Designing a minibinder for a Brevibacillus DUF1934 domain-containing protein

Target sequence: MQEVQLSLSIIQKAEGQTDKTDLQMSGKASLRNSSWFLHYKEEIEGAGEVSNIVRINPDSTQLLRQGSLQMKQIFEKGKGTDSLYSSPYGNMQMHTHTRTYKVTYQSEKPIHVFIAYQLWLSGQYVGEFEWDMKIAWD

Starting binder sequence: HPPLTPEERAKRREYERVLRKANIVFMRMADALIHVPDELLAQLVGFANRPEPLAEGIRRLRELLEAAEEVYRRGRQ

Folding the sequences together gives this model.
Amino acid sequence: MQEVQLSLSIIQKAEGQTDKTDLQMSGKASLRNSSWFLHYKEEIEGAGEVSNIVRINPDSTQLLRQGSLQMKQIFEKGKGTDSLYSSPYGNMQMHTHTRTYKVTYQSEKPIHVFIAYQLWLSGQYVGEFEWDMKIAWD
Amino acid sequence: HPPLTPEERAKRREYERVLRKANIVFMRMADALIHVPDELLAQLVGFANRPEPLAEGIRRLRELLEAAEEVYRRGRQ
């Protein structure tokens, strides 16, 4: 696996409000079966570690977050996808419509993943999101 | 199943509106890496899977929303 530095920006727009989170972390990248995989960990005060696996393809990305909760999201360029938010107390259905999907490559390595999408949770429209990851290769 | 009365549809819409607001706050906490207390998460999942638009259910869902908003406000500080 190769070391990478990750900058992640997440924007939520819902009911006239905008919320932004910026994160910096170190991760590891590997190429398997023509997909790039990113692995990184996050700490949540009071809840411990969350492991993240991001599978990057030219027209899709899968995000798996694992901790006390498990969330899977599938982003397919221009399509709707269904997935789960899983907890010890049961599941909530997630529906994602990916409006924009763009991956920028340099020397066949992803350097920027930008995803704009709409999210439904348990059949209720949540809002619009932007998931913007910049990848610095060592 | 008999069709919903106008009053029942209005209560159903109100329940869904409050649940939507709770889901918005929940996703903000998830994105911001703010811990959701187990009791609040259990309640949210319960309401999401059992949409009972009774007056008691709506009141309890509003109480959950207020608690979630407080956790979010404190975590963003």

All structures and binding outcomes described here are computed predictions, not laboratory measurements.

Mutant 1. What happens with tyrosine in place of the binder's Phe26 and isoleucine in place of Val45? Phe26, in helix 1, rests against target Tyr85, Met92 and Leu121, while Val45, in helix 2, meets target Tyr89, Gly90 and Met92. Prediction: The mutant ranks far lower than the starting design, which remains the current lead. No reliable bound arrangement emerges. The added hydroxyl or methyl group may crowd the surface around target Met92.

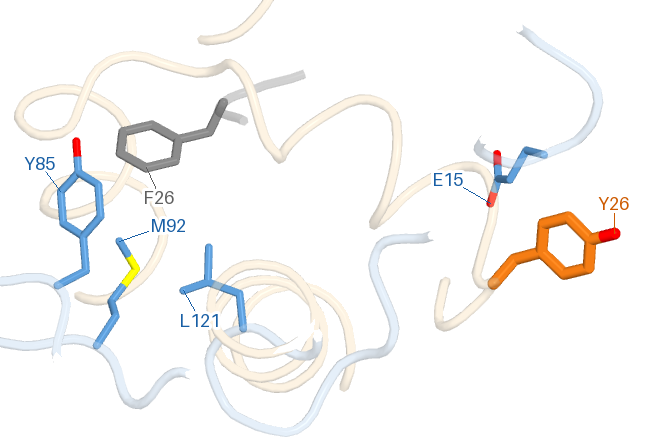
Tyrosine (orange) in place of Phe26 (gray), overlaid on the earlier pose, with target Glu15, Tyr85, Met92 and Leu121 (blue). In every panel, a dashed line is a polar contact in that particular model; the text counts only contacts that most of the models share.

Mutant 2. How does the binder fare with isoleucine in place of Ala42 and leucine in place of Tyr72? Ala42, in helix 2, touches target Tyr89, and Tyr72, in helix 3, hydrogen-bonds to target Asp19. Prediction: The pair is computed to be strongly unfavorable, and the binder's position becomes uncertain. Leucine cannot supply that hydrogen bond, and isoleucine may need more room than is available.

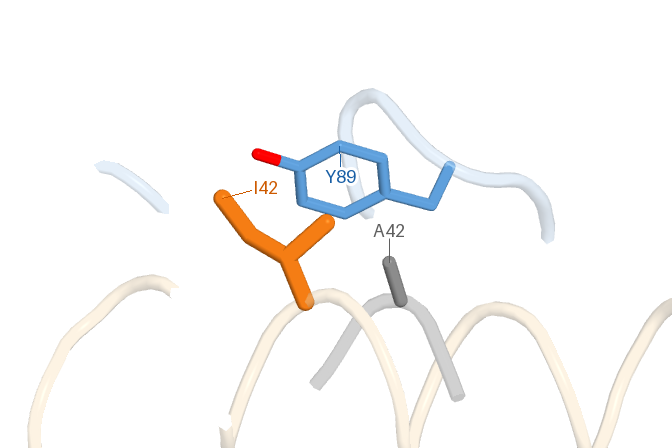
Isoleucine in place of Ala42, overlaid on the earlier pose beside target Tyr89.

Mutant 3. What about tryptophan in place of Met27 and tyrosine in place of Val45? Met27, in helix 1, sits among target Leu119, Leu121, Val126 and Phe129, and Val45 covers target Tyr89, Gly90 and Met92. Prediction: This design ranks far lower, with no dependable model of the complex. One or both aromatic side chains may be too large for these sites.

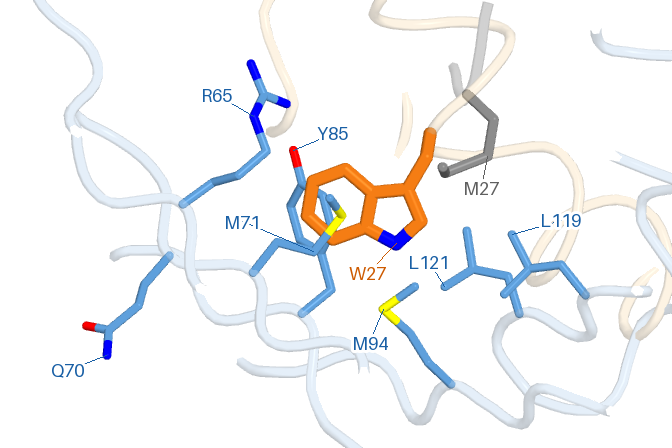
Tryptophan in place of Met27, overlaid on the earlier pose near target Tyr85, Leu119 and Leu121.

Mutant 4. What follows from isoleucine in place of Leu44 and asparagine in place of Tyr72? Leu44, in helix 2, leans on target Met92, while Tyr72 hydrogen-bonds to target Asp19. Prediction: The result is computed to be very unfavorable, and the binder cannot be placed reliably. Asparagine is probably too short to reach target Asp19, and isoleucine's branching near the backbone may disturb the helix.

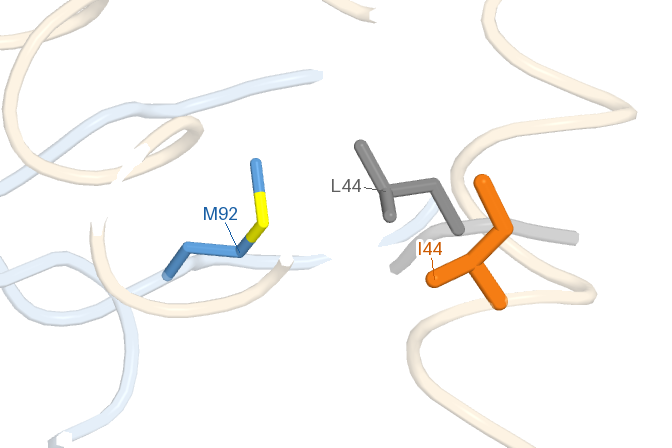
Isoleucine in place of Leu44, overlaid on the earlier pose beside target Met92.

Mutant 5. What if helix 1 has arginine in place of Ile24 and tryptophan in place of Arg28? Ile24 contacts target Ala14, Glu15 and Val126, and its backbone hydrogen-bonds to target Gln12. Arg28 also bonds to Gln12 and lies against target Asp19. Prediction: The mutant ranks much lower. Arg24 keeps the packing partners and forms a salt bridge with target Glu15, but loses the backbone bond, while binder Arg20 loses its own bridge to Glu15. Trp28 holds target Gln12 but leaves Asp19. These losses seem to outweigh the gains, which include a bond from the backbone of binder Ala30 to target Arg65.

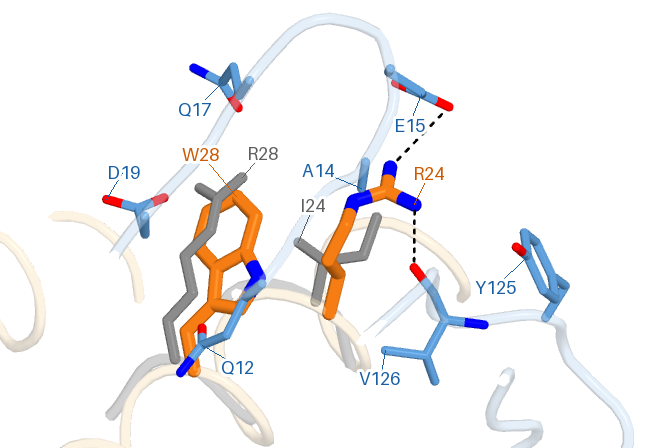
Arginine in place of Ile24 and tryptophan in place of Arg28, with target Gln12, Glu15, Asp19 and Val126.

Mutant 6. Does it matter if helix 1 carries glutamine in place of Glu16 and lysine in place of Arg28? Glu16 only grazes target Gln124, whereas Arg28 engages target Gln12 and Asp19. Prediction: Although conservative, the changes are computed to be highly unfavorable and leave no trustworthy contacts to inspect. Lysine keeps the charge but may lack the reach and hydrogen-bonding geometry of arginine.

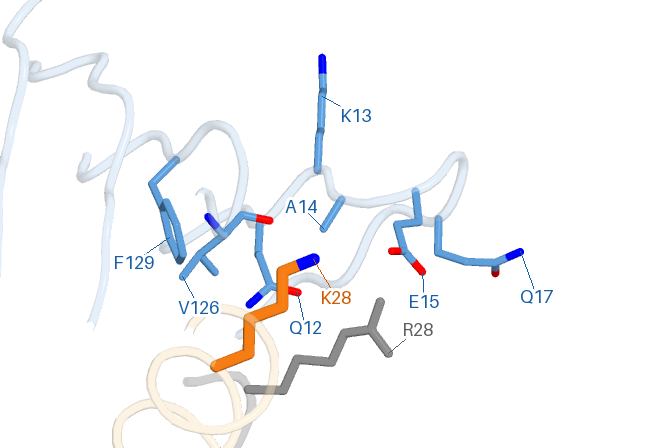
Lysine in place of Arg28, overlaid on the earlier pose near target Gln12, Glu15 and Gln17.

Mutant 7. What is the effect of isoleucine in place of Arg20 and tyrosine in place of Phe26? Arg20, in helix 1, forms a salt bridge with target Glu15 and lies along target Tyr125, bonding to its backbone. Phe26 meets target Tyr85, Met92 and Leu121. Prediction: The design ranks far lower, and its placement is unresolved. Losing arginine's polar bonds or burying tyrosine's hydroxyl could each be responsible.

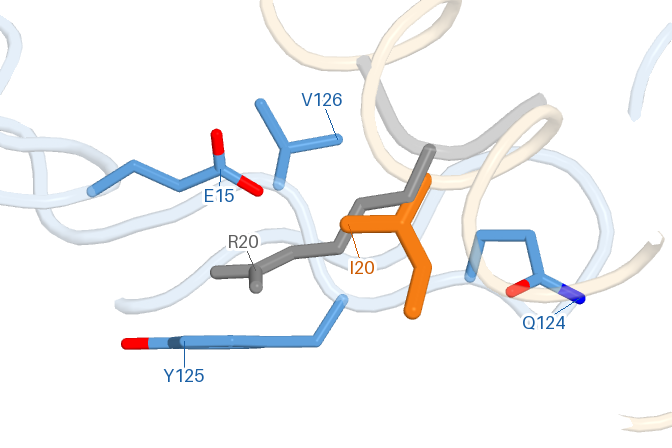
Isoleucine in place of Arg20, overlaid on the earlier pose near target Glu15 and Tyr125.

Mutant 8. How about tryptophan in place of Arg20 and glutamate in place of Asp38? Arg20 links target Glu15 and Tyr125, and Asp38, in helix 2, touches target Tyr89. Prediction: This combination is computed to be strongly unfavorable, yielding no convincing complex. Trading a salt bridge for a bulky neutral ring is a plausible cause, though the longer acid may contribute.

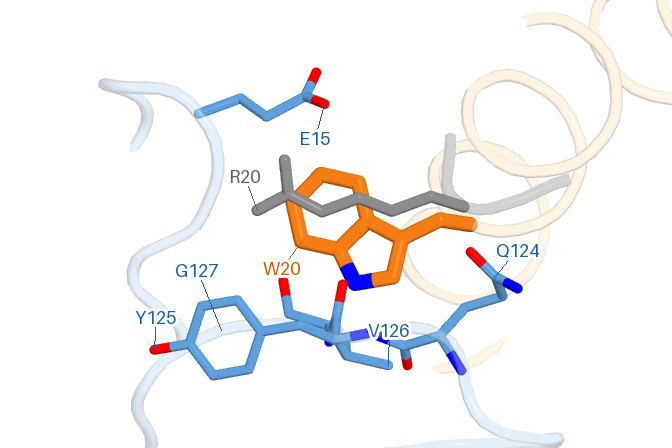
Tryptophan in place of Arg20, overlaid on the earlier pose near target Glu15, Gln124 and Tyr125.

Mutant 9. What comes of leucine in place of Asn23 and glutamine in place of Met27, both in helix 1? Asn23 touches target Leu121 and hydrogen-bonds to its backbone, while Met27 contacts target Leu119, Leu121, Val126 and Phe129. Prediction: The mutant ranks higher and becomes the current lead, with both changes kept. Binder Leu23 nestles against target Leu121 and Gln124. Gln27 still meets target Leu119 and Phe129 and adds a hydrogen bond to target Tyr85. Binder Ala30 and Leu33 gain contact with target Arg65, while Val45 and Arg76 lose their links to target Tyr89 and Thr21, respectively. Better nonpolar packing, the new bond to Tyr85, or both may explain the gain.

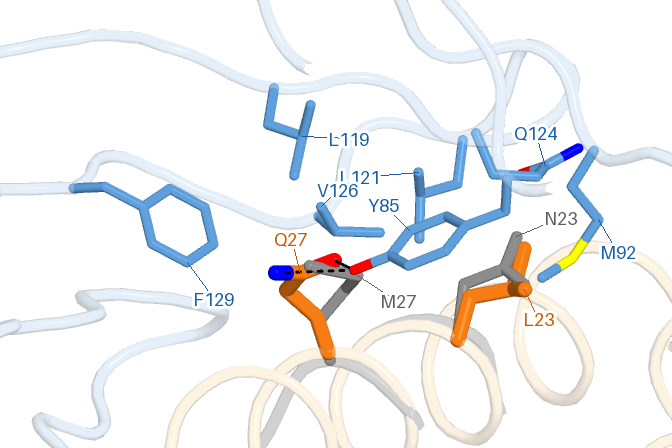
Leucine in place of Asn23 and glutamine in place of Met27, with target Tyr85, Leu119, Leu121, Gln124 and Phe129.

Mutant 10. What happens with valine in place of Ala30 and asparagine in place of Leu33? Ala30, in helix 1, touches target Tyr85 and bonds through its backbone to target Arg65. Leu33, in the following loop, lies against target Leu23, Glu42, Ile44 and Arg65. Prediction: The pair is computed to be favorable, and both changes join the current lead. Val30 preserves alanine's contacts. Asn33 hydrogen-bonds to target Glu42 and Arg65 while still touching Ile44, although binder Ala48 parts from target Met92. An amide probably suits those charged neighbors better than leucine does, but valine's extra bulk may also help.

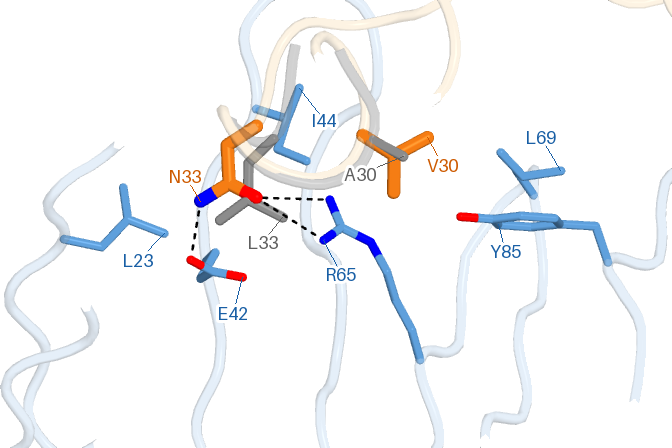
Valine in place of Ala30 and asparagine in place of Leu33, with target Glu42, Ile44, Arg65 and Tyr85.

Mutant 11. How does the binder respond to aspartate in place of its Leu23 and lysine in place of Arg76? The leucine contacts target Leu121 and Gln124. Arg76, in helix 3, forms a salt bridge with target Asp19 and bonds to the backbone of target Lys20. Prediction: It ranks far lower than the current lead, without a credible bound position. A charge beside nonpolar Leu121 is likely costly, and lysine may not reproduce both of arginine's interactions.

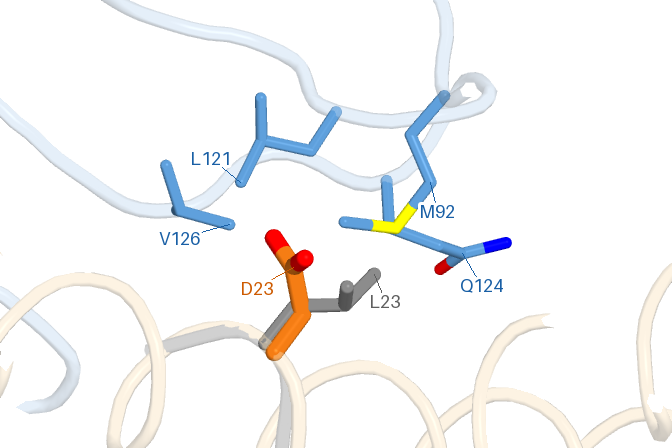
Aspartate in place of binder Leu23, overlaid on the earlier pose near target Met92, Leu121 and Gln124.

Mutant 12. What about alanine in place of Leu19 and tryptophan in place of His35? Leu19, in helix 1, touches target Gln124, and the loop residue His35 rests on target Gly46 and Ala47. Prediction: The mutant ranks lower. Ala19 makes no lasting contact, and Trp35 reaches the same partners as histidine. Binder Lys21 and Arg28 lose their salt bridges to target Glu15 and Asp19, respectively, and packing around target Met92 rearranges. The lost leucine contact and salt bridges may account for the decline.

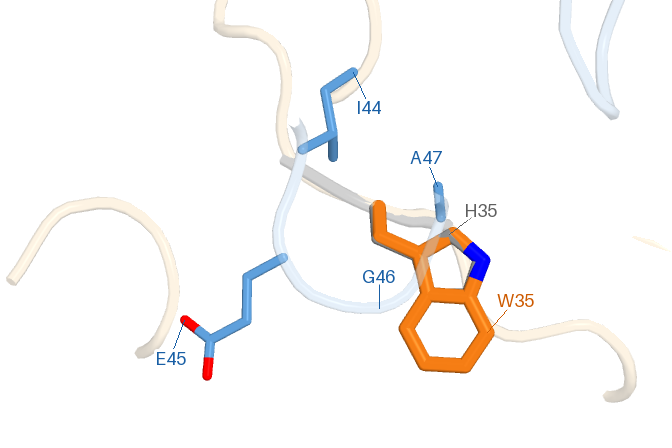
Tryptophan in place of His35, with target Ile44, Glu45, Gly46 and Ala47.

Mutant 13. What if the binder has glutamate in place of Leu23 and lysine in place of Arg28? The leucine meets target Leu121 and Gln124, while Arg28 hydrogen-bonds to target Gln12 and pairs with the charge of target Asp19. Prediction: These changes are computed to be very unfavorable, leaving the bound geometry in doubt. Either the acid beside a nonpolar patch or the shorter reach of lysine could be the cause.

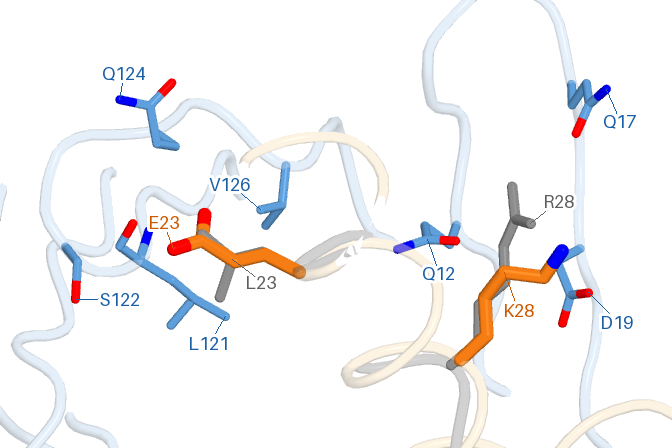
Glutamate in place of binder Leu23 and lysine in place of Arg28, overlaid on the earlier pose near target Gln12, Asp19, Leu121 and Gln124.

Mutant 14. What results from phenylalanine in place of Leu19 and glutamate in place of Arg28? Leu19 contacts target Gln124, and Arg28 bonds to target Gln12 and Asp19. Prediction: The design ranks much lower. Phe19 touches target Ser122 and Gln124. Glu28 still touches target Gln12, but loses the hydrogen bond and brings a negative charge close to target Asp19. Binder Lys21 also loses its salt bridge, Ile24 its backbone bond, and Val45 its contact with target Met92. Repulsion between the acids is a likely contributor.

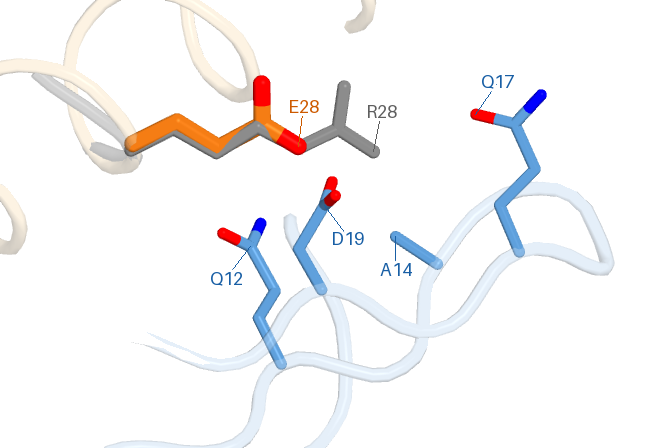
Glutamate in place of Arg28, with target Gln12, Ala14, Gln17 and Asp19.

Mutant 15. How do serine in place of Gln27 and tyrosine in place of Arg76 fare? Gln27 bonds to target Tyr85 and touches target Leu119 and Phe129, while Arg76 holds target Asp19 and Lys20. Prediction: Together they are computed to be unfavorable. Ser27 bonds to target Gln12 instead, and Tyr76 finds no steady partner. Binder Ile24 and Val30 lose their backbone bonds to the target, though Ala48 regains target Met92. Serine seems too small to fill its site, and tyrosine cannot replace a salt bridge.

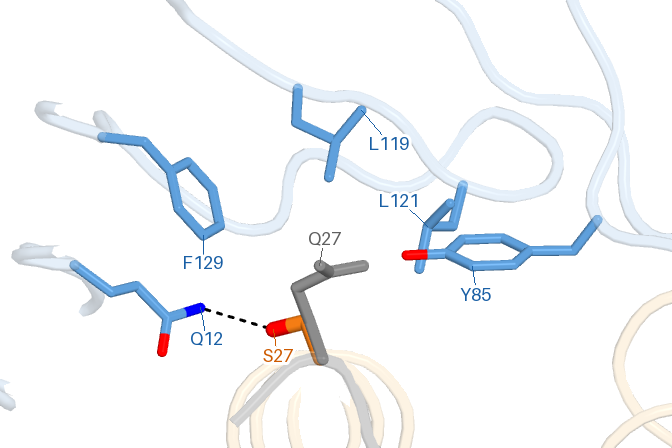
Serine in place of Gln27, with target Gln12, Tyr85, Leu119 and Phe129.

Mutant 16. What is the effect of tyrosine in place of Arg20 and leucine in place of His35? Arg20 forms a salt bridge with target Glu15 and lies along target Tyr125, while His35 covers target Gly46 and Ala47. Prediction: The mutant ranks lower. Tyr20 keeps both partners, with a hydrogen bond replacing the salt bridge, and Leu35 retains histidine's contacts. Binder Ile24 loses its links to target Gln12 and Glu15, and Val45 leaves target Met92. The missing charge pair may loosen the surrounding interface.

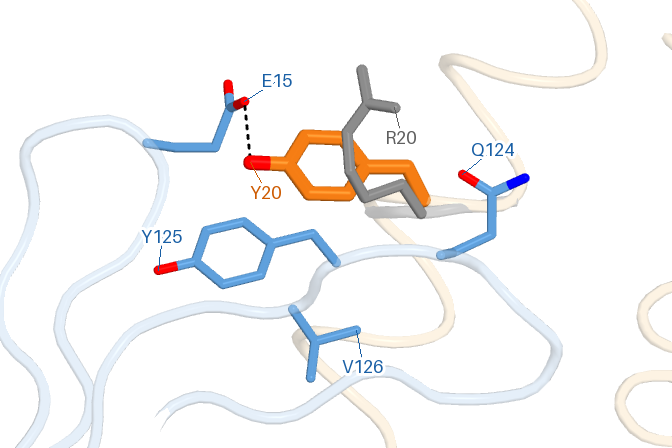
Tyrosine in place of Arg20, with target Glu15, Gln124, Tyr125 and Val126.

The best design overall is mutant 10, which carries leucine in place of Asn23, glutamine in place of Met27, valine in place of Ala30 and asparagine in place of Leu33. It ranks far higher than the starting design, and its interface is modelled with confidence.

Final binder sequence: HPPLTPEERAKRREYERVLRKALIVFQRMVDANIHVPDELLAQLVGFANRPEPLAEGIRRLRELLEAAEEVYRRGRQ

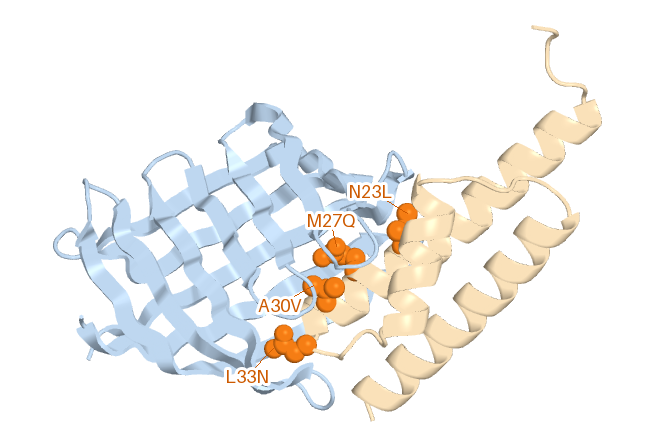
The final complex, with the target pale blue, the binder pale orange and the side chains that differ from the start as orange spheres.

What does this target want from a binder? Because the changes come in pairs, preferences at single positions are inferences. The predictions favor nonpolar Leu23, Ile24, Phe26 and Val30 on binder helix 1, facing the target surface formed by Tyr85, Met92, Leu121 and Val126. They favor amides where hydrogen-bond partners are within reach: Gln27 for target Tyr85, and Asn33 for target Glu42 and Arg65. Positive side chains suit the target's acids, with binder Arg20 and Lys21 at Glu15, and binder Arg28 and Arg76 at Asp19, supported by the hydroxyl of Tyr72. On helix 2, the predictions favor keeping aliphatic Leu41, Ala42, Leu44 and Val45 over target Tyr89 and Met92. They weigh against acids at binder positions 23 and 28, tyrosine at 26, tryptophan or serine at 27, extra bulk at 42 or 45, and giving up Tyr72 or the arginines at 20, 28 and 76.